Designing a nanobody against a putative metal-dependent hydrolase

The target is a putative metal-dependent hydrolase from Flavobacteriales: MMNLEQLKYPVGKFVKPESITKEIIDSAISEIENFPSLVKFEIQNLDEKDLQLKYRPEGWTITQVVHHCADSHINSYMRFKLALTENIPTIKPYEESLWAELPDNNLSPLVSLKLLEALHERWVYILKFSGKSCIG

The starting nanobody, numbered sequentially along its chain: QVQLQESGGGLVQAGGSLRLSCAASGSTSGLLVHGWYRQAPGKQRELLASILGLFFTDYADSVKDRFTISRDNAKNTVYLQINSLKPEDTAVYYCNSARASESGGQEDYWGQGTQVTVSS

Predicted starting complex, target first:
């Protein structure tokens, strides 16, 4: 089960090397690989009125949550590639609340599901390749 | 109509744990968003945890390492596991469930609450 914190950091923050095992890494890769299917499962039978539900008071609609997942994972994927290709990369935080109010959040959440599917396919590919080459 | 009934509260010593249950009955079809709240005397009701469907959860920062929300779809029941309890967690705990209305709004349902008292 993934919560919003896990959605922001799907691979997790840096931890001490002795606390990271191959089993922990493989489990994280599996979670990233399965995430678009979980989103699809949750939204595939929802109609337009369901998608307007707010998941908490004063919070995002279900549509906004799905678009947020895409935005969050794009940022995490970019940070992952920067970490692989640079020493001490600059990481710019983003204003997720302001992003959730942008006009593209009015699109069907299926648009962001497609984005998540493609993004996670590329992400998993690098993770499995890097795992065989010693991720660290 | 939807009725929500909380259970599992009580008196517990600091450091202890409780599992709160919220059973839904009546016309429960379409309930999609569920949450647990609490209200201590003289304070505003605060959201602790929410779950969308079966998999998407969110937590208040103050409880995210100690509380776990989950849902048993077959029993129409939402749970809140509350661990490492502190006297500050003393409050009435309420569950909430919501669905879309046919008119395009949101129908929110609330339970009556269950008291949790944490002794030092």
């Amino acid at each position: 089960m993934m919560n919003l914190e896990q959605l922001k950091y799907p691979v997790g923050k840096f931890v001490k090397p002795e606390s990271i095992t191959k089993e922990i890494i493989d489990s994280a890769i599996s979670e990233i690989e399965n995430f678009p299917s979980l989103v699809k499962f949750e939204i595939q039978n929802l109609d337009e009125k369901d998608l307007q539900l707010k998941y908490r008071p004063e919070g995002w609609t279900i549509t906004q949550v799905v678009h947020h997942c895409a935005d969050s994972h794009i940022n995490s994927y970019m940070r992952f590639k920067l970490a692989l290709t640079e020493n001490i990369p600059t990481i710019k935080p983003y204003e997720e609340s302001l992003w959730a109010e942008l006009p593209d959040n009015n699109l069907s959440p299926l648009v962001s599901l497609k984005l998540l599917e493609a993004l996670h396919e590329r992400w998993v590919y690098i993770l499995k390749f890097s795992g065989k080459s010693c991720i660290g | 109509q939807v009725q929500l009934q909380e259970s599992g509260g009580g008196l517990v010593q600091a450091g202890g744990s409780l599992r709160l249950s919220c059973a839904a009955s009546g016309s429960t079809s379409g309930l999609l968003v569920h949450g647990w709240y609490r209200q201590a005397p003289g304070k505003q009701r605060e959201l602790l945890a929410s779950i969308l469907g079966l998999f998407f959860t969110d937590y208040a920062d103050s409880v995210k390492d100690r509380f776990t929300i989950s849902r048993d779809n077959a029993k129409n029941t939402v749970y809140l596991q509350i661990n490492s309890l502190k006297p500050e967690d003393t409050a009435v705990y309420y569950c909430n469930s919501a669905r879309a209305s046919e008119s395009g709004g949101q129908e929110d349902y609330w339970g009556q609450g269950t008291q949790v008292t944490v002794s030092s």

All structures and binding effects here are computed rather than measured, so they may not hold in an experiment.

1. Mutating Arg99 to Leu in the nanobody's CDR3 is predicted to be deleterious relative to the starting design. The arginine only grazes target Leu53, and the leucine gets no further, so giving up the charge buys no hydrophobic packing. The contacts do not explain the decline. The starting design remains the running best.

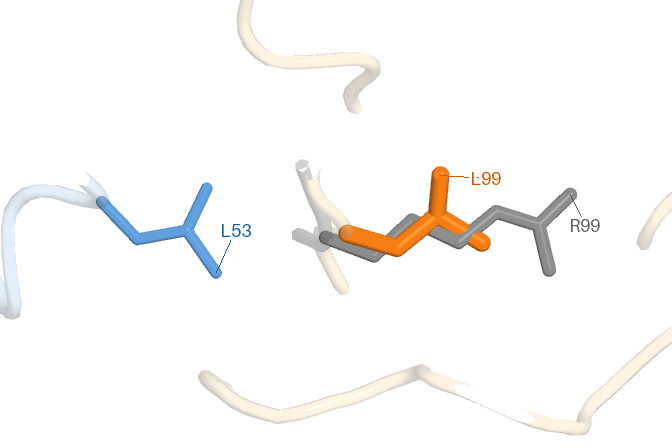
Arg99 to Leu beside target Leu53, with the old side chain in gray, the new one in orange and the target in blue. In every panel, a dashed line is a polar contact in that particular model; the text goes by what most predictions agree on, which may be fewer bonds.

2. Val33 to Met, in CDR1, is predicted to be deleterious. Valine rests against target Leu53 and Tyr55, and methionine keeps both while extending to target Ile62. The extra reach does not pay off, perhaps because a long, flexible side chain is harder to seat here than a compact, branched one. Val33 stays.

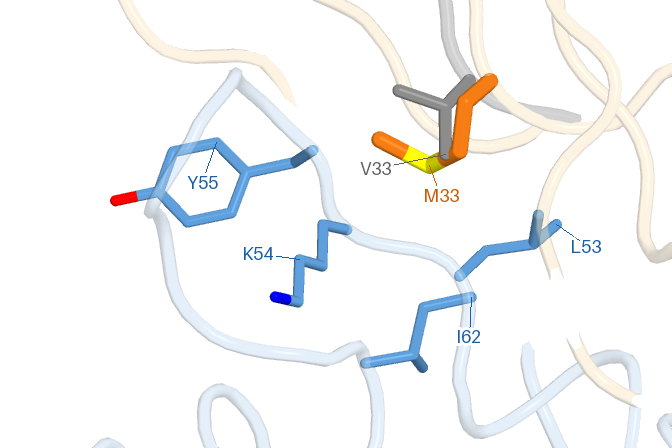
Val33 to Met, with target Leu53, Lys54, Tyr55 and Ile62.

3. In CDR2, Ser50 to Thr is predicted to be beneficial, and this variant becomes the running best. Serine brushes target Tyr55, while threonine lightly touches both Tyr55 and Arg56. Such faint contacts explain little. One possibility is that the added methyl group steadies the local structure while preserving the hydroxyl.

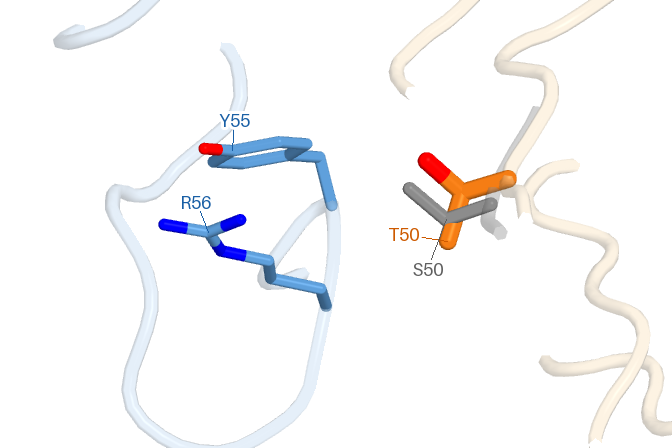
Ser50 to Thr, near target Tyr55 and Arg56.

4. Changing Gly53 to Leu in CDR2 is predicted to be beneficial. Glycine hardly reaches target Glu42, whereas leucine lies against it, plausibly covering the nonpolar stem of the glutamate. Nanobody Leu52 also gains target Tyr55 and Val65, and nanobody Leu32 gains target Asp50. These gains apparently outweigh the losses: nanobody Tyr37 leaves target Pro57, nanobody Phe55 leaves target Phe41, and the backbone of nanobody Leu54 stops hydrogen bonding to Glu42. The mutation joins Thr50 in the running best.

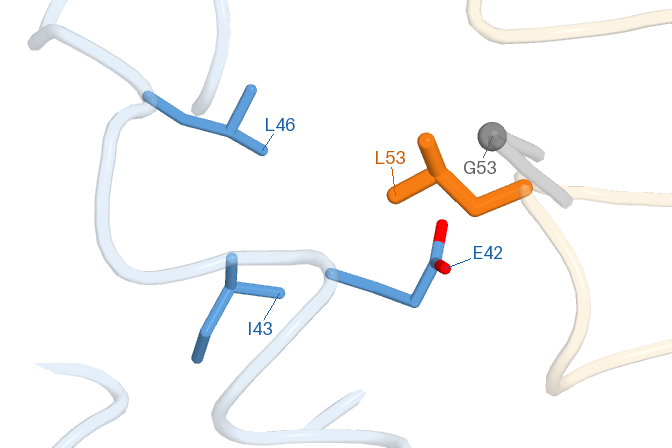
Gly53 to Leu, alongside target Glu42, Ile43 and Leu46.

5. This variant pairs Leu32 to Ala in CDR1 with Phe55 to Pro in CDR2, and is predicted to be strongly deleterious. In the running best, Leu32 meets target Leu46, Asp50, Leu53 and Ile62, while Phe55 nestles among the target's helical residues Phe35, Leu38, Val39, Glu42, Ile43, Val65, Val66 and Cys69. The variant cannot be placed reliably on the target. Both mutations remove hydrophobic bulk, and proline also restricts the backbone, but their effects cannot be separated. Neither is kept.

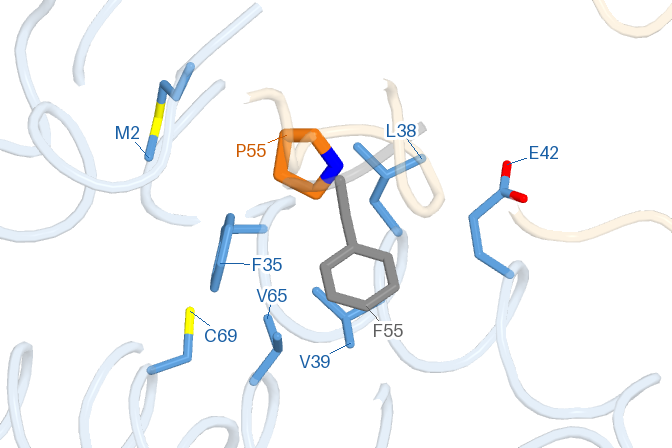
Phe55 to Pro, among target residues including Phe35, Leu38, Val39, Val65 and Cys69.

6. Phe55 to Trp, in CDR2, is predicted to be deleterious. Tryptophan occupies much the same hydrophobic patch but loses target Ile43 and Val66, and nanobody Glu102 parts from target Lys49. The larger ring system may fit less neatly between the helices, which suggests that shape matters as well as aromatic character. The running best retains Phe55.

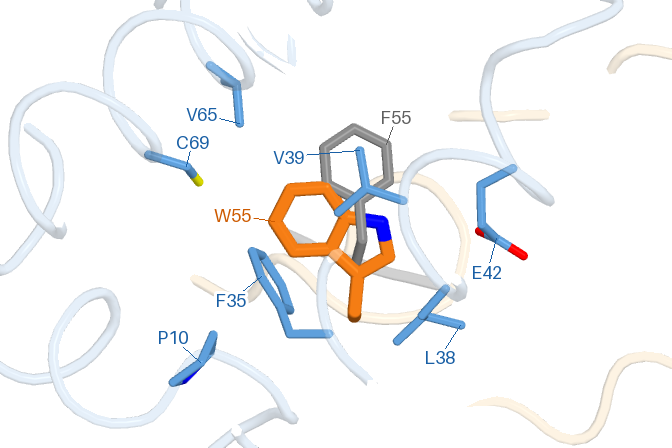
Phe55 to Trp, with target residues including Phe35, Leu38, Val39, Glu42 and Val65.

7. The CDR3 mutation Ala100 to Leu is predicted to be strongly deleterious and is dropped. Alanine sits against target Lys49, but the leucine variant yields no dependable model of the complex, so there are no new contacts to compare. A bulky, branched side chain might be awkward here, although that is only a guess.

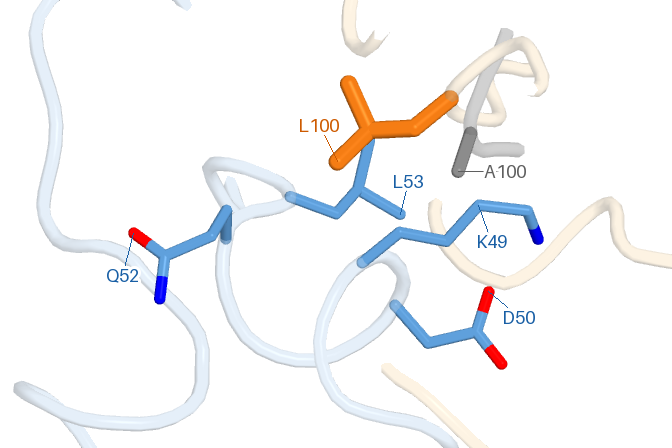
Ala100 to Leu, near target Lys49, Asp50, Gln52 and Leu53.

8. Together, Phe56 to Asn in CDR2 and Gln106 to Tyr in CDR3 are predicted to be strongly deleterious. Phe56, which starts out beside target Val39 and Glu42, lies against target Tyr55, Val65 and His68 in the running best. Gln106 contacts target Leu53. How the variant docks is uncertain. Replacing a packed ring with a small polar amide is a plausible cause, but the new tyrosine could also contribute. Both are discarded.

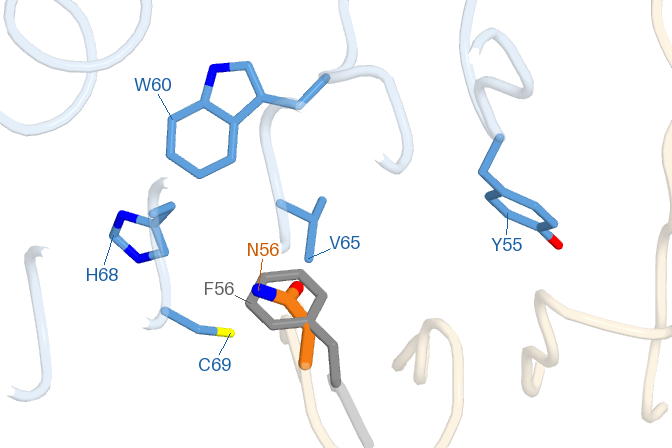
Phe56 to Asn, with target Tyr55, Trp60, Val65, His68 and Cys69.

9. Val33 to Gln, in CDR1, is predicted to be strongly deleterious. Glutamine still touches target Leu53 and Tyr55, but nanobody Phe55 loses target Ile43, Val65 and Val66. As with methionine, a longer side chain seems poorly suited to this position, and here it may disturb how the neighboring loop sits. The running best is unchanged.

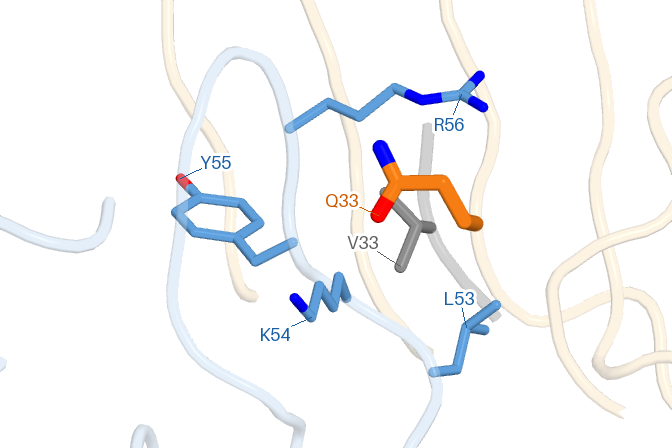
Val33 to Gln, beside target Leu53, Lys54, Tyr55 and Arg56.

10. Mutating Leu52 to Gly in CDR2 is predicted to be strongly deleterious. Leucine bridges target Tyr55, Ile62 and Val65, while glycine makes no lasting contact, and the nanobody shifts. Its Leu53 picks up target Ile62 and its Leu54 picks up target Leu38 and Val39, but its Phe55 loses target Phe35, Leu38 and Val39. Leu52 probably helps position the loop as well as supplying packing, and it stays.

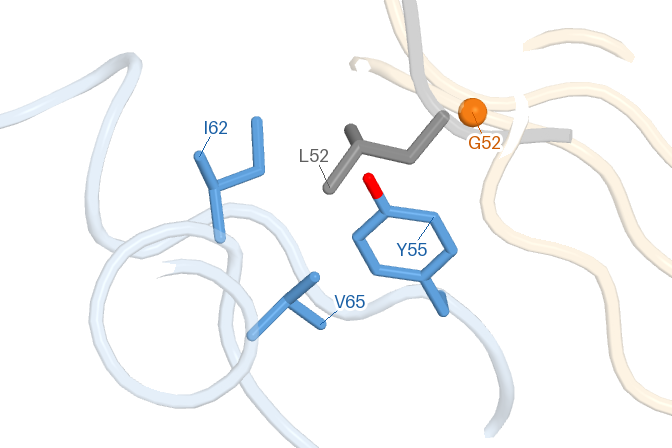
Leu52 to Gly, with target Tyr55, Ile62 and Val65.

11. Combining Val33 to Thr in CDR1 with Leu54 to Thr in CDR2 is predicted to be beneficial. Thr33 has roughly valine's shape and stays against target Tyr55, adding a hydrogen bond to its backbone while giving up target Leu53. Where Leu54 simply leans on target Glu42, Thr54 also hydrogen bonds to it through both side chain and backbone. Nanobody Thr50 settles against Tyr55, and nanobody Phe55 trades packing with target Glu42, Ile43 and Val66 for a backbone hydrogen bond to Glu42. Better polar pairing is a likely explanation, though neither mutation can take sole credit. Both enter the running best.

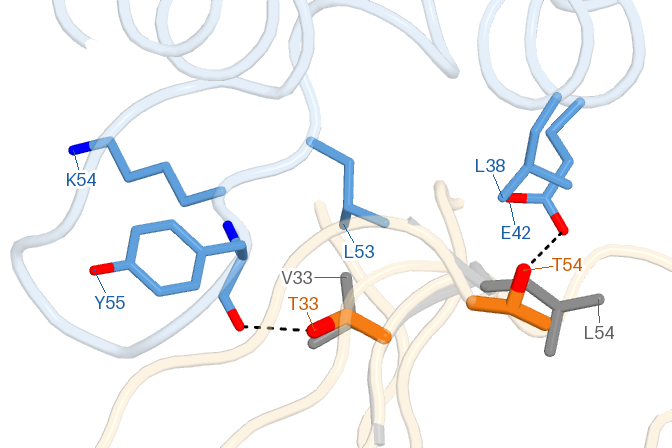
Val33 to Thr and Leu54 to Thr, with target Leu38, Glu42, Leu53, Lys54 and Tyr55.

12. The CDR2 pair Thr54 to Ser and Phe56 to Val is predicted to be strongly deleterious. Serine keeps the side-chain hydrogen bond to target Glu42 but loses the backbone bond and the packing. Valine retains target Val65 without reaching Tyr55 or His68. Nanobody Thr50 also loses Tyr55, and nanobody Phe55 loses Val65 and exchanges its backbone bond to Glu42 for packing. Either smaller side chain could leave the site underfilled, and neither is carried forward.

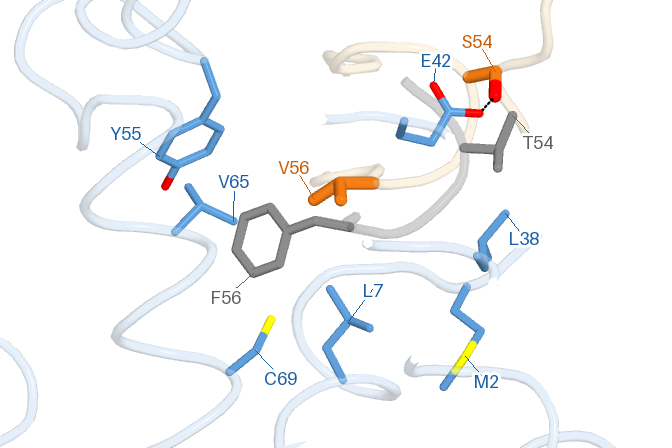
Thr54 to Ser and Phe56 to Val, with target residues including Leu38, Glu42, Tyr55 and Val65.

13. Thr50 to Phe, in CDR2, is predicted to be neutral. The ring keeps threonine's contact with target Tyr55 and extends along that loop to Arg56 and Pro57. Nanobody Phe56 gains target Trp60, and nanobody Phe55 gains target Ile43 but loses its backbone hydrogen bond to target Glu42. The added packing and the lost bond may roughly cancel. Thr50 remains in the running best.

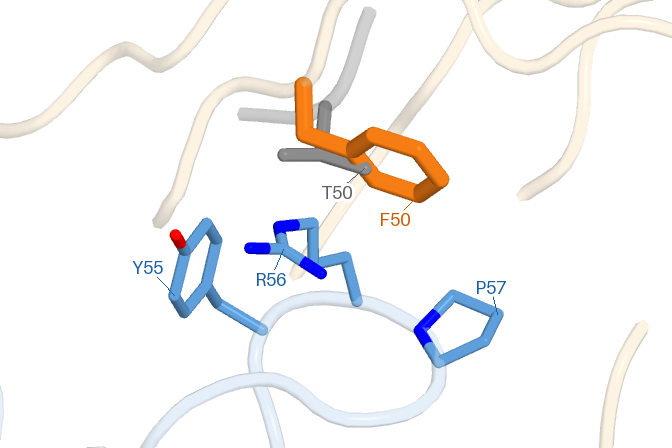
Thr50 to Phe, alongside target Tyr55, Arg56 and Pro57.

14. A variant with Leu53 to Pro and Thr54 to Val, both in CDR2, is predicted to be strongly deleterious. Proline contacts target Ile62 in place of Glu42. Valine touches target Val39 and Glu42 and keeps the backbone bond, but lacks the hydroxyl for the side-chain bond. Nanobody Thr33 loses its hold on target Tyr55, and nanobody Leu52 loses Ile62. A new salt bridge from nanobody Arg71 to Glu42 and contact between nanobody Phe56 and target Trp60 do not compensate. A distorted loop, the missing hydroxyl or both may be responsible, and the pair is dropped.

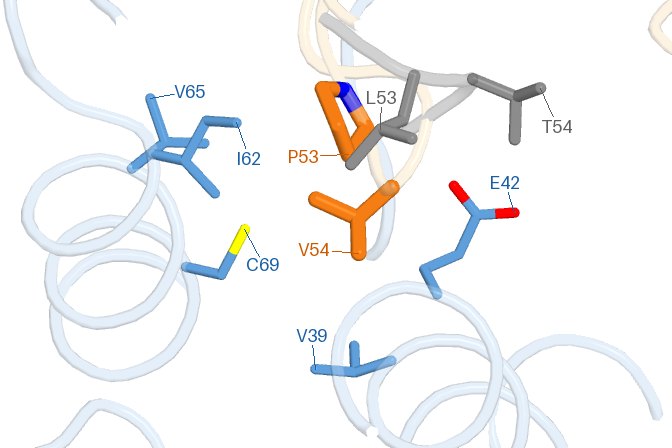
Leu53 to Pro and Thr54 to Val, with the old nanobody laid onto the new pose near target Val39, Glu42, Ile62, Val65 and Cys69.

15. In CDR3, Ala100 to Met is predicted to be neutral. Methionine keeps alanine's contact with target Lys49 and adds target Asp50 and Leu53, while nanobody Thr33 also reaches that leucine. Size alone therefore seems not to explain the result of Ala100 to Leu. An unbranched, flexible chain may adapt more easily, though the two mutations are made in different backgrounds. Ala100 stays.

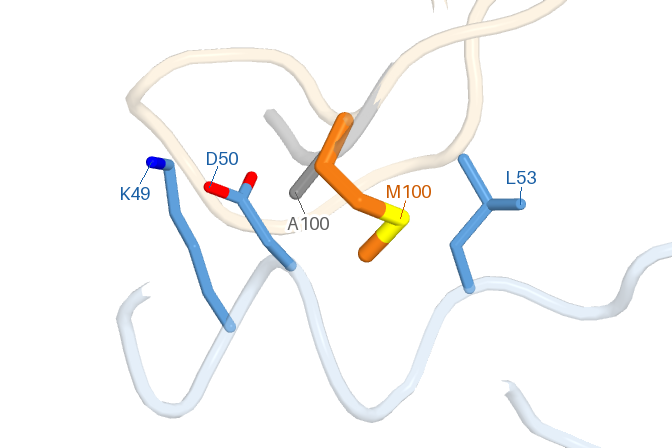
Ala100 to Met, beside target Lys49, Asp50 and Leu53.

16. Phe55 to Tyr and Phe56 to Tyr, made together in CDR2, are predicted to be strongly deleterious. At position 55, the ring keeps target Phe35 and Leu38 but loses Val39, Val65 and Cys69, and the backbone bond to target Glu42 disappears. At position 56, it keeps target Tyr55, Val65 and His68 and adds Cys69. This hints that a hydroxyl is unwelcome in the hydrophobic patch around nanobody position 55, but no variant isolates that effect. Both phenylalanines stay.

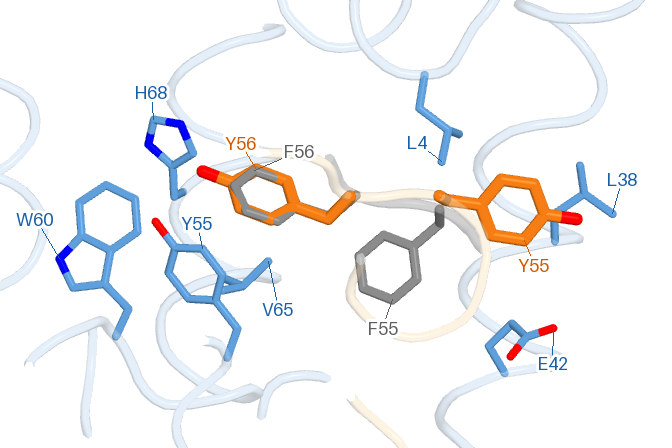
Phe55 to Tyr and Phe56 to Tyr, with target residues including Leu38, Glu42, Tyr55, Val65 and His68.

17. Changing Phe56 to Leu in CDR2 is predicted to be strongly deleterious. Leucine keeps target Val65 but contacts target Leu4 and Leu7 instead of Tyr55 and His68. Nanobody Thr50 loses Tyr55, while nanobody Phe55 loses Val65 and rests against target Glu42 without its backbone bond. This single mutation suggests that hydrophobicity is not enough at position 56, where a flat ring probably suits the aromatic neighbors better. It is not kept.

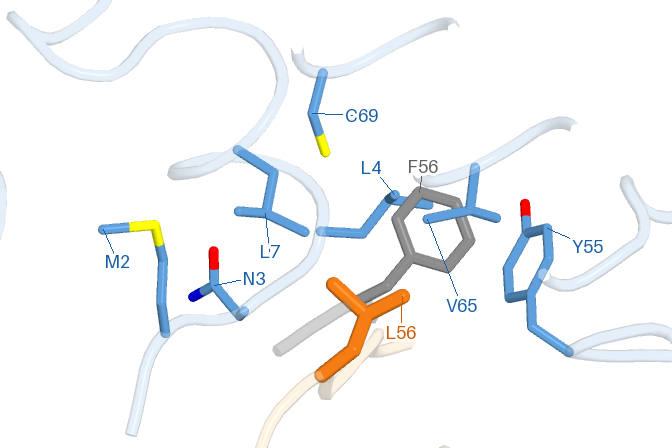
Phe56 to Leu, with target residues including Leu4, Leu7, Tyr55 and Val65.

The best design overall carries Val33 to Thr, Ser50 to Thr, Gly53 to Leu and Leu54 to Thr. It is predicted to be a large improvement on the start, and its interface is modelled with confidence.

Its sequence: QVQLQESGGGLVQAGGSLRLSCAASGSTSGLLTHGWYRQAPGKQRELLATILLTFFTDYADSVKDRFTISRDNAKNTVYLQINSLKPEDTAVYYCNSARASESGGQEDYWGQGTQVTVSS

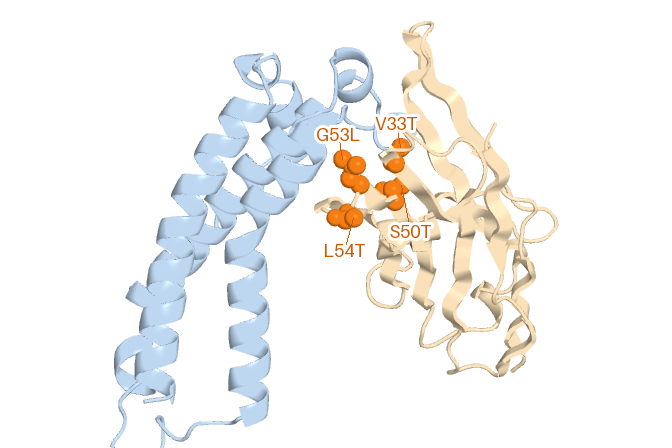
The whole final complex, with the target in pale blue, the nanobody in pale orange and the side chains that differ from the start as orange spheres.

Against this target, the predictions favor an interface built around a hydrophobic CDR2. Phe55 covers target Phe35, Leu38, Val39, Val65 and Cys69, Phe56 meets target Tyr55, Val65 and His68, and Leu52 links target Tyr55 to Ile62 and Val65. Leucine is preferred to glycine at nanobody position 53, against target Glu42. In CDR1, Leu32 covers the patch around target Leu46, Leu53 and Ile62, though its contribution is never tested alone.

Around that core, the predictions favor compact side chains that can both pack and hydrogen bond: Thr33 at the backbone of target Tyr55 and Thr54 at target Glu42, introduced as a pair. Position 50 does better with threonine than serine and also tolerates phenylalanine, while alanine is enough at position 100. The final model also has salt bridges from nanobody Asp58 to target Arg56 and from nanobody Glu102 to target Lys49, which no variant probes directly.

The predictions disfavor long side chains at nanobody position 33, glycine at 52, tryptophan at 55, and leucine at 56, 99 or 100. The paired mutations that put proline into CDR2 or replace Thr54 also fare poorly, as does every variant that replaces Phe55 or Phe56. Extra contact alone is no guarantee of improvement, and the favored designs keep those rings seated while satisfying the polar groups beside them.